Reshaping a nanobody against NirD

The binder, a 122-residue nanobody, covers a surface built mostly of strands and loops, with parts drawn from both ends of the target's chain. The target is NirD, the small subunit of nitrite reductase from Silvimonas.

Target sequence: MKQFQKICALHEIPSQGARVVNTDRQSQAIALFRTADDKVYALDDHCPHKGGALSHGLVFGGAVACPLHNFKVDLATGGAMAPEQGQVPCHTVEVRDGEVWLAVS

Starting nanobody: QVQLVESGGGLVQAGASLRLSCAASGSLFYFVGDSMGWYRQAPGKQRELVAAITLANDKPNYADSVKGRFTISRDRAKNMVYLQMNSLKPEDTAVYYCNFREERDSGSEDSWGQGTQVTVSS

Predicted complex (target, then binder):
């Protein structure tokens, strides 16, 4: 059974945007992406191409694109979308009754 | 929810030192503005802030009554927060609670430990 921590209300993450959460257990912050249909995805806040902050990208459909290089990452898998290659670690996140819960381990 | 476990309380004589520890269960996630700290409650009194540390920049804040005697610190790798209490006085006698305070758009939310008793005899 995974343990979860309540992070914030869903409305505190911008629609088609992101909010960054920190943890001292890893050096990389975690971006919480909210899609237009109010699903939430949690990925390391790191663009696989040049290492910038993925949270600054454009969220559209089920993906996020780095604004500097238009490098696209699939939010559900963390994988770069063709023709790009790369992988971003994903974290388990759930939306429960309008609240966002992130797995602690 | 985040679970907070205090330790290090006890019975000591005036002038002694104690170090309180607070462990958070699992990974502790936080936003800018979030803090951890210590509150205390003596019999017949309201719970009051003792010390807090902002998690993003480790900036401490102390109640006037403990400045110069108490030091808050944390070990990021171990997810621990400490309160070093020096030059203890009988008026420091209280139950000490670890706190995690989340600053949200809708206001602050608090998580509390179960408390650890500190008793300072004259």
């Amino acid at each position: 059974m995974k343990q979860f921590q309540k992070i914030c209300a869903l409305h505190e993450i911008p629609s088609q945007g992101a909010r960054v959460v920190n943890t001292d257990r890893q050096s990389q912050a975690i971006a919480l992406f909210r899609t237009a249909d109010d699903k939430v995805y949690a990925l390391d806040d790191h663009c696989p191409h040049k290492g910038g902050a993925l949270s600054h990208g454009l969220v559209f459909g089920g993906a996020v694109a780095c604004p500097l290089h238009n490098f696209k990452v699939d939010l559900a898998t963390g994988g770069a979308m063709a023709p790009e290659q790369g992988q971003v670690p994903c974290h388990t996140v759930e939306v429960r009754d309008g609240e966002v819960w992130l797995a602690v381990s | 929810q985040v679970q907070l476990v205090e330790s290090g309380g006890g019975l000591v004589q005036a002038g002694a030192s104690l170090r309180l520890s607070c462990a958070a269960s699992g990974s502790l996630f936080y936003f800018v503005g979030d803090s951890m700290g210590w509150y205390r409650q003596a019999p017949g009194k309201q719970r009051e802030l003792v010390a807090a540390i902002t998690l993003a920049n480790d900036k401490p804040n102390y109640a006037d009554s403990v400045k110069g005697r108490f030091t808050i610190s944390r070990d990021r790798a171990k997810n621990m927060v400490y309160l070093q209490m020096n030059s203890l006085k009988p008026e420091d006698t209280a139950v000490y609670y670890c706190n995690f305070r989340e600053e949200r758009d809708s206001g602050s939310e608090d998580s509390w430990g179960q408390g650890t008793q500190v008793t300072v005899s004259s």

The structures and binding outcomes described here come from a predictive model, not from experiments. Residues are numbered sequentially along each chain, without an antibody numbering scheme. Every swap is in the binder, and each step is compared with the working design, the best one so far.

1. The binder's Y30, in CDR1, lies against the target's N22, T23 and D24, hydrogen bonding to D24 and, backbone to backbone, to N22. What does Y30I do? The variant ranks far worse, and the model cannot place it confidently. Isoleucine is hydrophobic but has neither ring nor hydroxyl, so one or both probably matter.

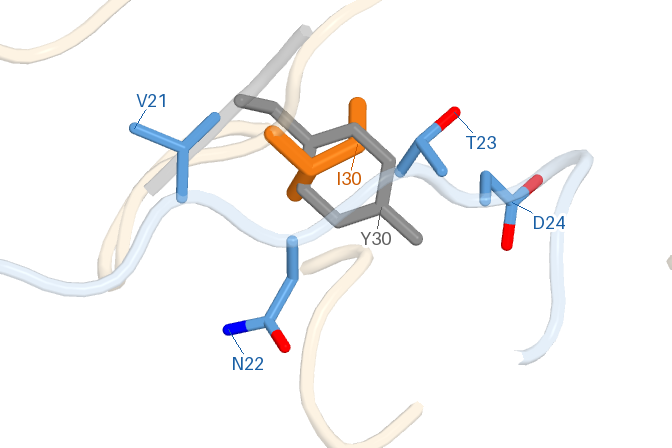
Y30I beside target residues V21 to D24, with the old side chain gray, the new one orange and the target's residues blue. These views use one predicted model apiece and draw its polar contacts as dashes; some don't hold up in repeat predictions, and the text doesn't count them.

2. D105, in CDR3, makes a backbone hydrogen bond to the target's E12, despite their like charges. How does Y30N/D105F fare, changing both this residue and the tyrosine beside D24? It ranks far worse, with no reliable binding position. Asparagine may be too short to replace tyrosine, though either swap could be responsible.

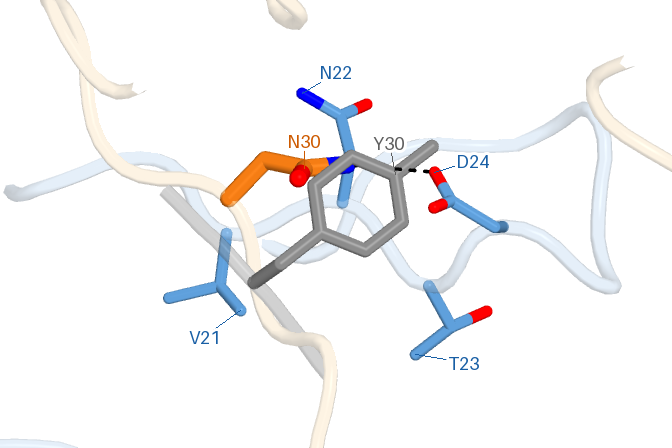
Y30N beside target residues V21 to D24.

3. G26, in CDR1, only grazes the target's V104, while Y30 rests along its N22 to D24 stretch. What comes of G26T/Y30A? The pair ranks far worse and leaves the complex uncertain. Removing the tyrosine ring is a plausible cause, but T26 is not tested separately.

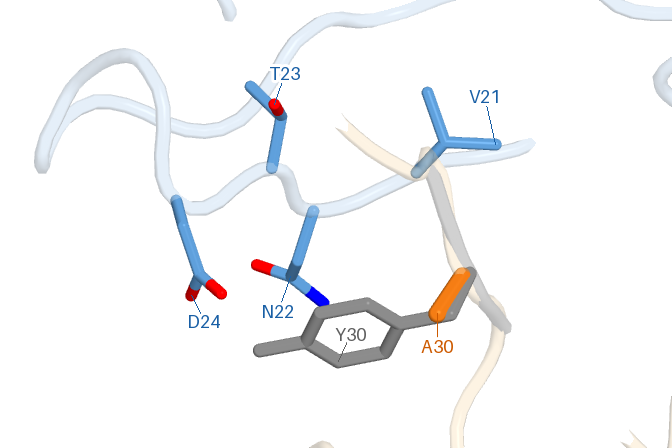
Y30A near target residues V21 to D24.

4. F31, in CDR1, spreads over the target's I7, C8, R19, V20 and V21. What happens with F31V? The design ranks worse. Valine reaches only the target's V21, although the binder's S27 gains a hydrogen bond to the backbone of target V104. A short, branched side chain probably leaves this largely hydrophobic patch underfilled.

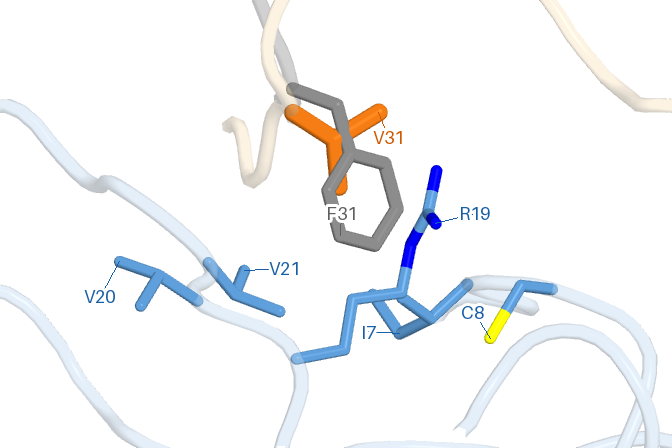
F31V with target residues I7, C8 and R19 to V21.

5. T54, in CDR2, has no lasting contact with the target. Does T54I matter? The ranking is about the same, so threonine stays. Isoleucine makes no lasting contact either, which likely explains the indifference.

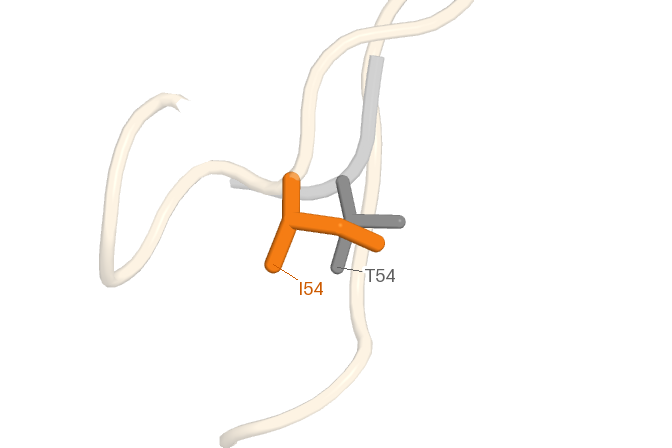
T54I, with no target residue close enough to draw.

6. F29, in CDR1, nestles among the target's Q5, I7, V21, T23, I30, L102, A103 and V104, with a backbone hydrogen bond to Q5. How does F29L compare? It ranks about level and is not adopted. Leucine keeps the hydrogen bond and touches Q5, I7, L102 and V104, apparently enough of this hydrophobic site.

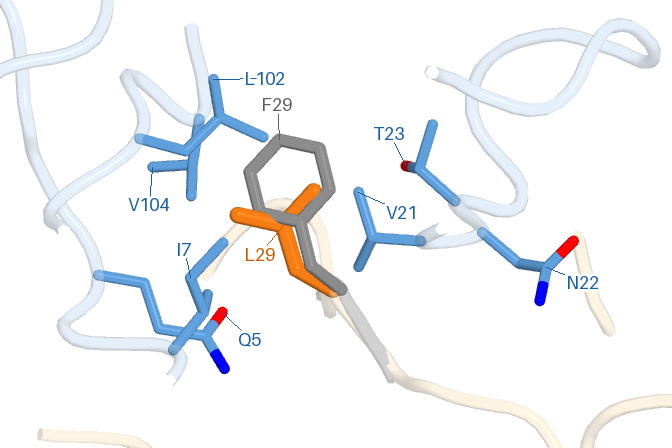
F29L among target residues including Q5, I7, L102 and V104.

7. Y30 hydrogen bonds to the target's acidic D24. What is the effect of Y30R? The result ranks far worse, without a trustworthy complex. Arginine could in principle pair with aspartate, but positive charge seems no substitute for tyrosine's shape and hydroxyl.

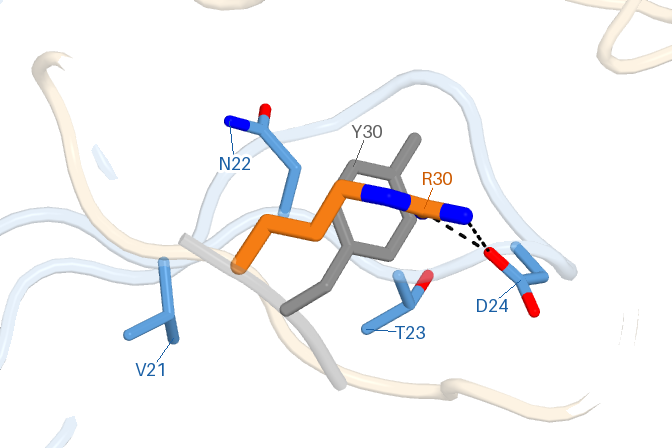
Y30R beside target residues V21 to D24.

8. S27, in CDR1, hydrogen bonds to the target's T23 and lies against its V104, the two backbones also bonding. Where does S27F land? It ranks about the same, and serine remains. Phenylalanine merely brushes the target's Q5; the contacts do not explain why losing those bonds costs so little.

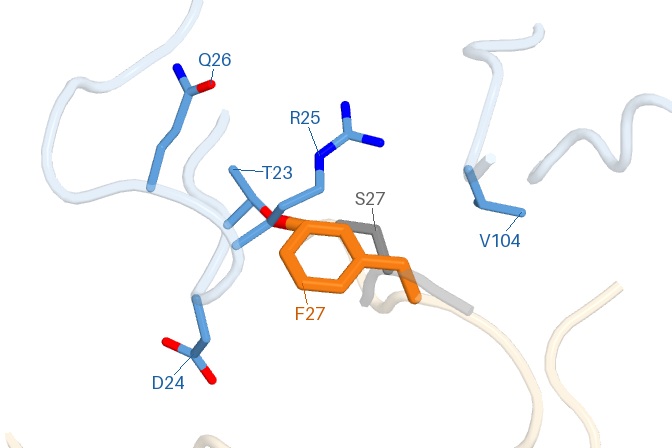
S27F near target residues T23 to Q26 and V104.

9. S27 meets the target's T23 and V104, and Y30 its N22 to D24 stretch. What about S27V/Y30S? This combination ranks far worse, and its placement is unresolved. Serine offers a hydroxyl without tyrosine's reach, making it the likelier culprit, though the swaps are not separated.

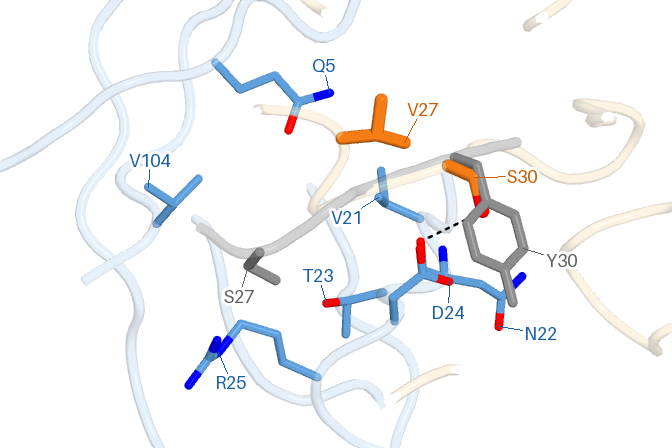
S27V/Y30S with target residues including N22 to R25 and V104.

10. G26 scarcely meets the target's V104. How does G26D perform? The ranking hardly moves, and glycine is retained. Aspartate just skims the target's Q3 and R25, and binder D105 no longer sits close to the like charge of target E12. Neither change appears to count for much.

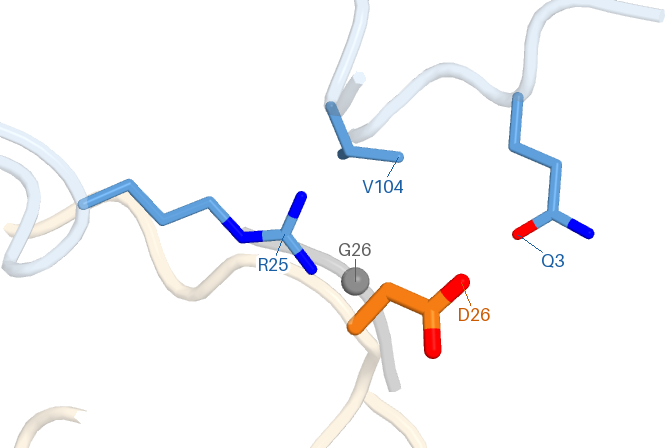
G26D near target residues Q3, R25 and V104.

11. F31 covers the target's I7, C8 and R19 to V21. What does F31M bring? It ranks better and becomes the working design. Methionine touches I7 and R19, fewer residues than before, so contacts alone do not explain the gain. Its long, flexible chain may fit more comfortably than a rigid ring while reaching farther than valine.

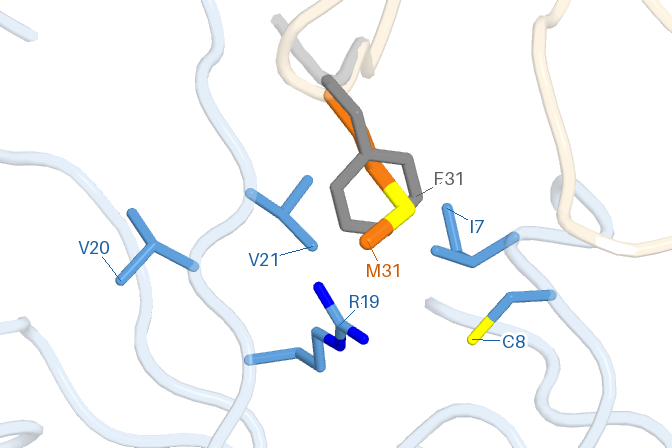
F31M with target residues I7, C8 and R19 to V21.

12. In the working design, the binder's R104, in CDR3, hydrogen bonds to the backbone of target I7 and leans on C8 and E12. What follows from R104Y? The variant ranks far worse, with no dependable arrangement of the two proteins. Tyrosine probably cannot reproduce arginine's reach and hydrogen bonding, and it lacks a positive charge beside acidic E12.

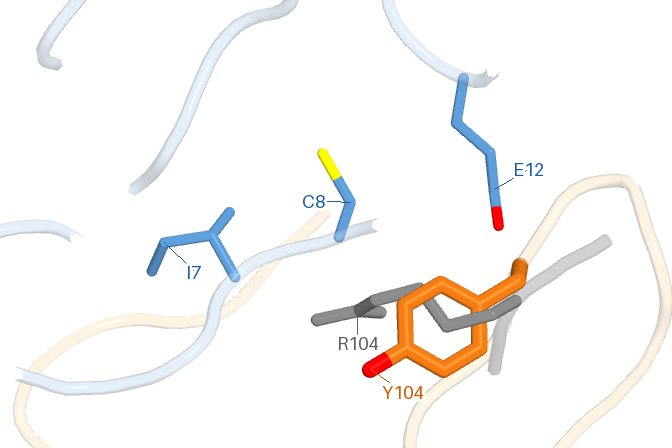
R104Y beside target residues I7, C8 and E12.

13. L28, in CDR1, makes a backbone hydrogen bond to the target's T23, while R104 meets its I7, C8 and E12. How does L28Y/R104S do? It ranks far worse and cannot be positioned with confidence. Losing arginine could suffice, judging by step 12, so tyrosine's effect at 28 is unknown.

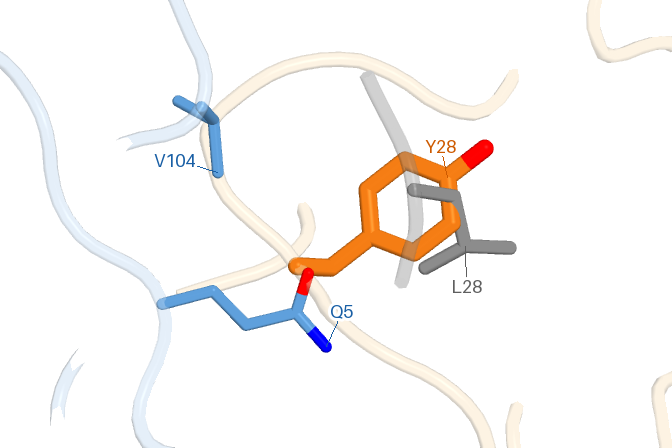
L28Y, overlaid on the earlier design's pose, near target residues Q5 and V104.

14. S27 now touches and hydrogen bonds to the target's R25 and V104, while E102, in CDR3, only brushes its Q5, K6 and I7. What does S27T/E102Q change? The pair ranks better, and both swaps join the working design. T27 still touches both residues and keeps the R25 bond. Q102 hydrogen bonds to the backbone of target K6, and binder E109 gains a salt bridge with that lysine. Glutamine's amide can donate a hydrogen bond where glutamate cannot, which may help, but neither swap can be credited alone.

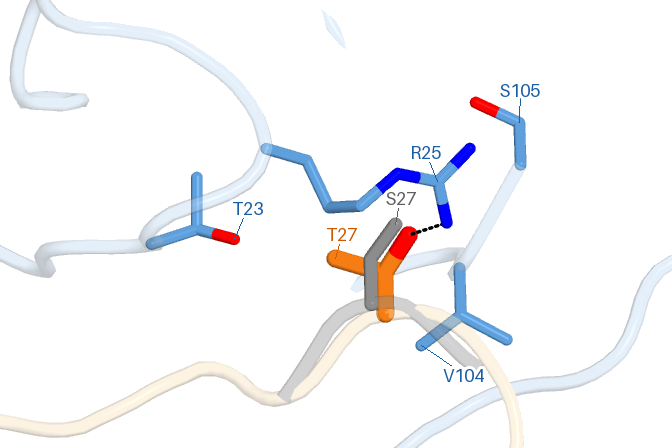
S27T near target residues T23, R25, V104 and S105.

15. M31 at this point rests on the target's I7, C8, R19 and V21. What is the result of M31A? The design ranks far worse. Alanine holds no lasting contact, and binder R104 loses its bond to the backbone of target I7. As with valine, too little length is the likely problem.

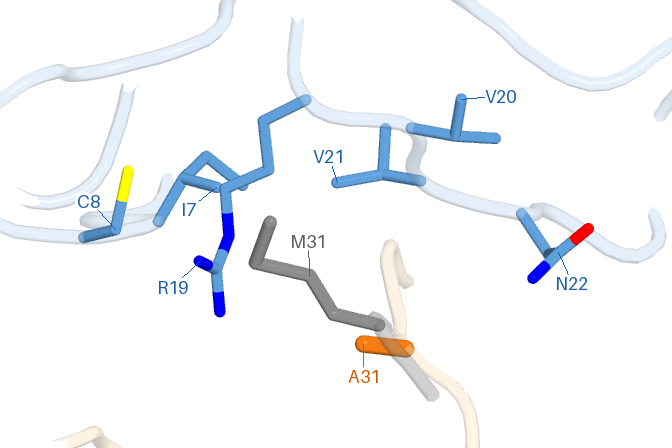
M31A with target residues I7, C8 and R19 to N22.

16. T27 touches the target's R25 and V104, bonding to R25, and M31 spans its I7, C8, R19 and V21. How does T27W/M31V turn out? It ranks worse. W27 lies against the target's T23, R25, Q26 and V104, while V31 retains only R19 and V21. Binder R104 trades its I7 bond for salt bridges with target E12 and E99, nearing the like charge of K6. Binder L28 loses its bond to target T23, and F29 its contact with target I30. Valine is suspect after step 4, but tryptophan may contribute.

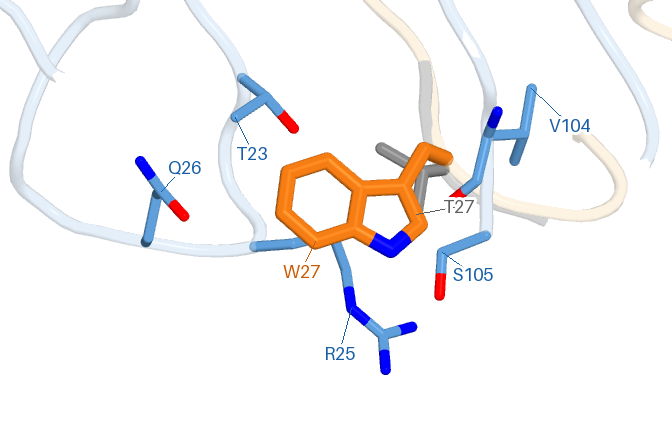
T27W near target residues T23, R25, Q26, V104 and S105.

17. F29 fills the site around the target's I7, I30 and L102, and R104 meets its I7, C8 and E12. What does F29S/R104K do? It ranks far worse, and no convincing complex emerges. Serine lacks the hydrophobic bulk of phenylalanine or leucine, and lysine keeps arginine's charge without its broad hydrogen-bonding tip. Either could be the cause.

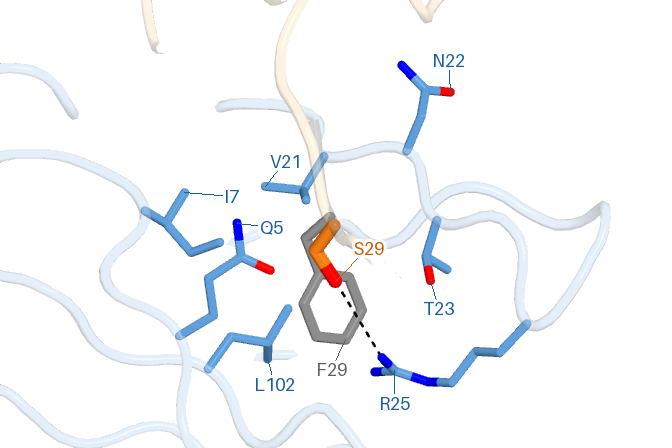
F29S among target residues including Q5, I7, V21 and L102.

18. G26 now has no persistent target contact. How does G26Y fare? It ranks better and is kept. Tyrosine settles against the target's Q5 and V104. Binder T27 gains contact with target D24 while leaving V104, and binder V2 leaves target Q5. The ring probably covers surface that glycine and the short aspartate cannot.

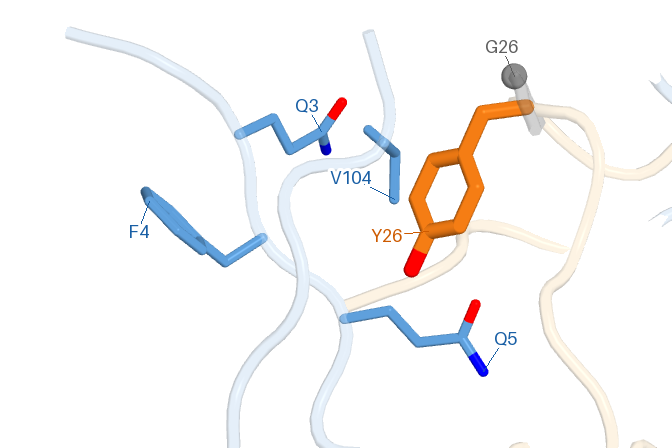
G26Y beside target residues Q3, F4, Q5 and V104.

The best design overall carries G26Y/S27T/F31M/E102Q. It ranks far better than the start in predicted binding, and its interface is modelled with confidence.

Final nanobody: QVQLVESGGGLVQAGASLRLSCAASYTLFYMVGDSMGWYRQAPGKQRELVAAITLANDKPNYADSVKGRFTISRDRAKNMVYLQMNSLKPEDTAVYYCNFRQERDSGSEDSWGQGTQVTVSS

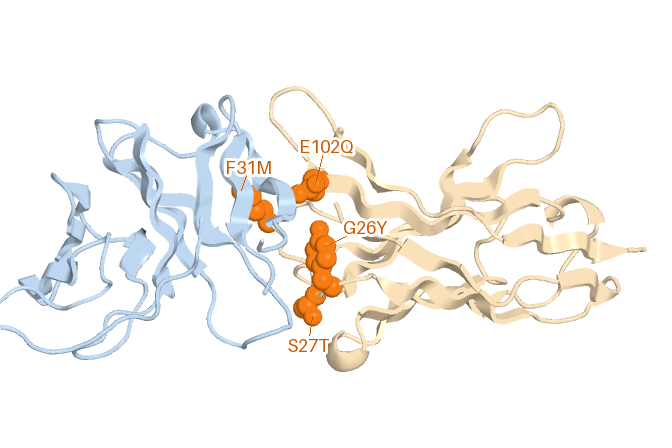
The whole final complex, with the target pale blue, the binder pale orange and side chains that differ from the start as orange spheres.

The predictions favor a binder that leads with CDR1. They prefer tyrosine at 30 along the target's N22 to D24 stretch, a sizeable hydrophobic residue at 29 (phenylalanine or leucine), methionine at 31 over target I7 and R19, and tyrosine at 26 against target Q5 and V104. Position 27 looks more tolerant, with threonine supported only together with Q102.

In CDR3, they favor arginine at 104, which ends up touching target C8 and forming a salt bridge with E99, alongside Q102 bonding to the backbone of target K6. The framework's R74 and R76 form salt bridges with target D24, though neither is varied. The predictions argue against short side chains at 31 and against replacing Y30 or R104, while the case against a small polar residue at 29 rests on one paired swap.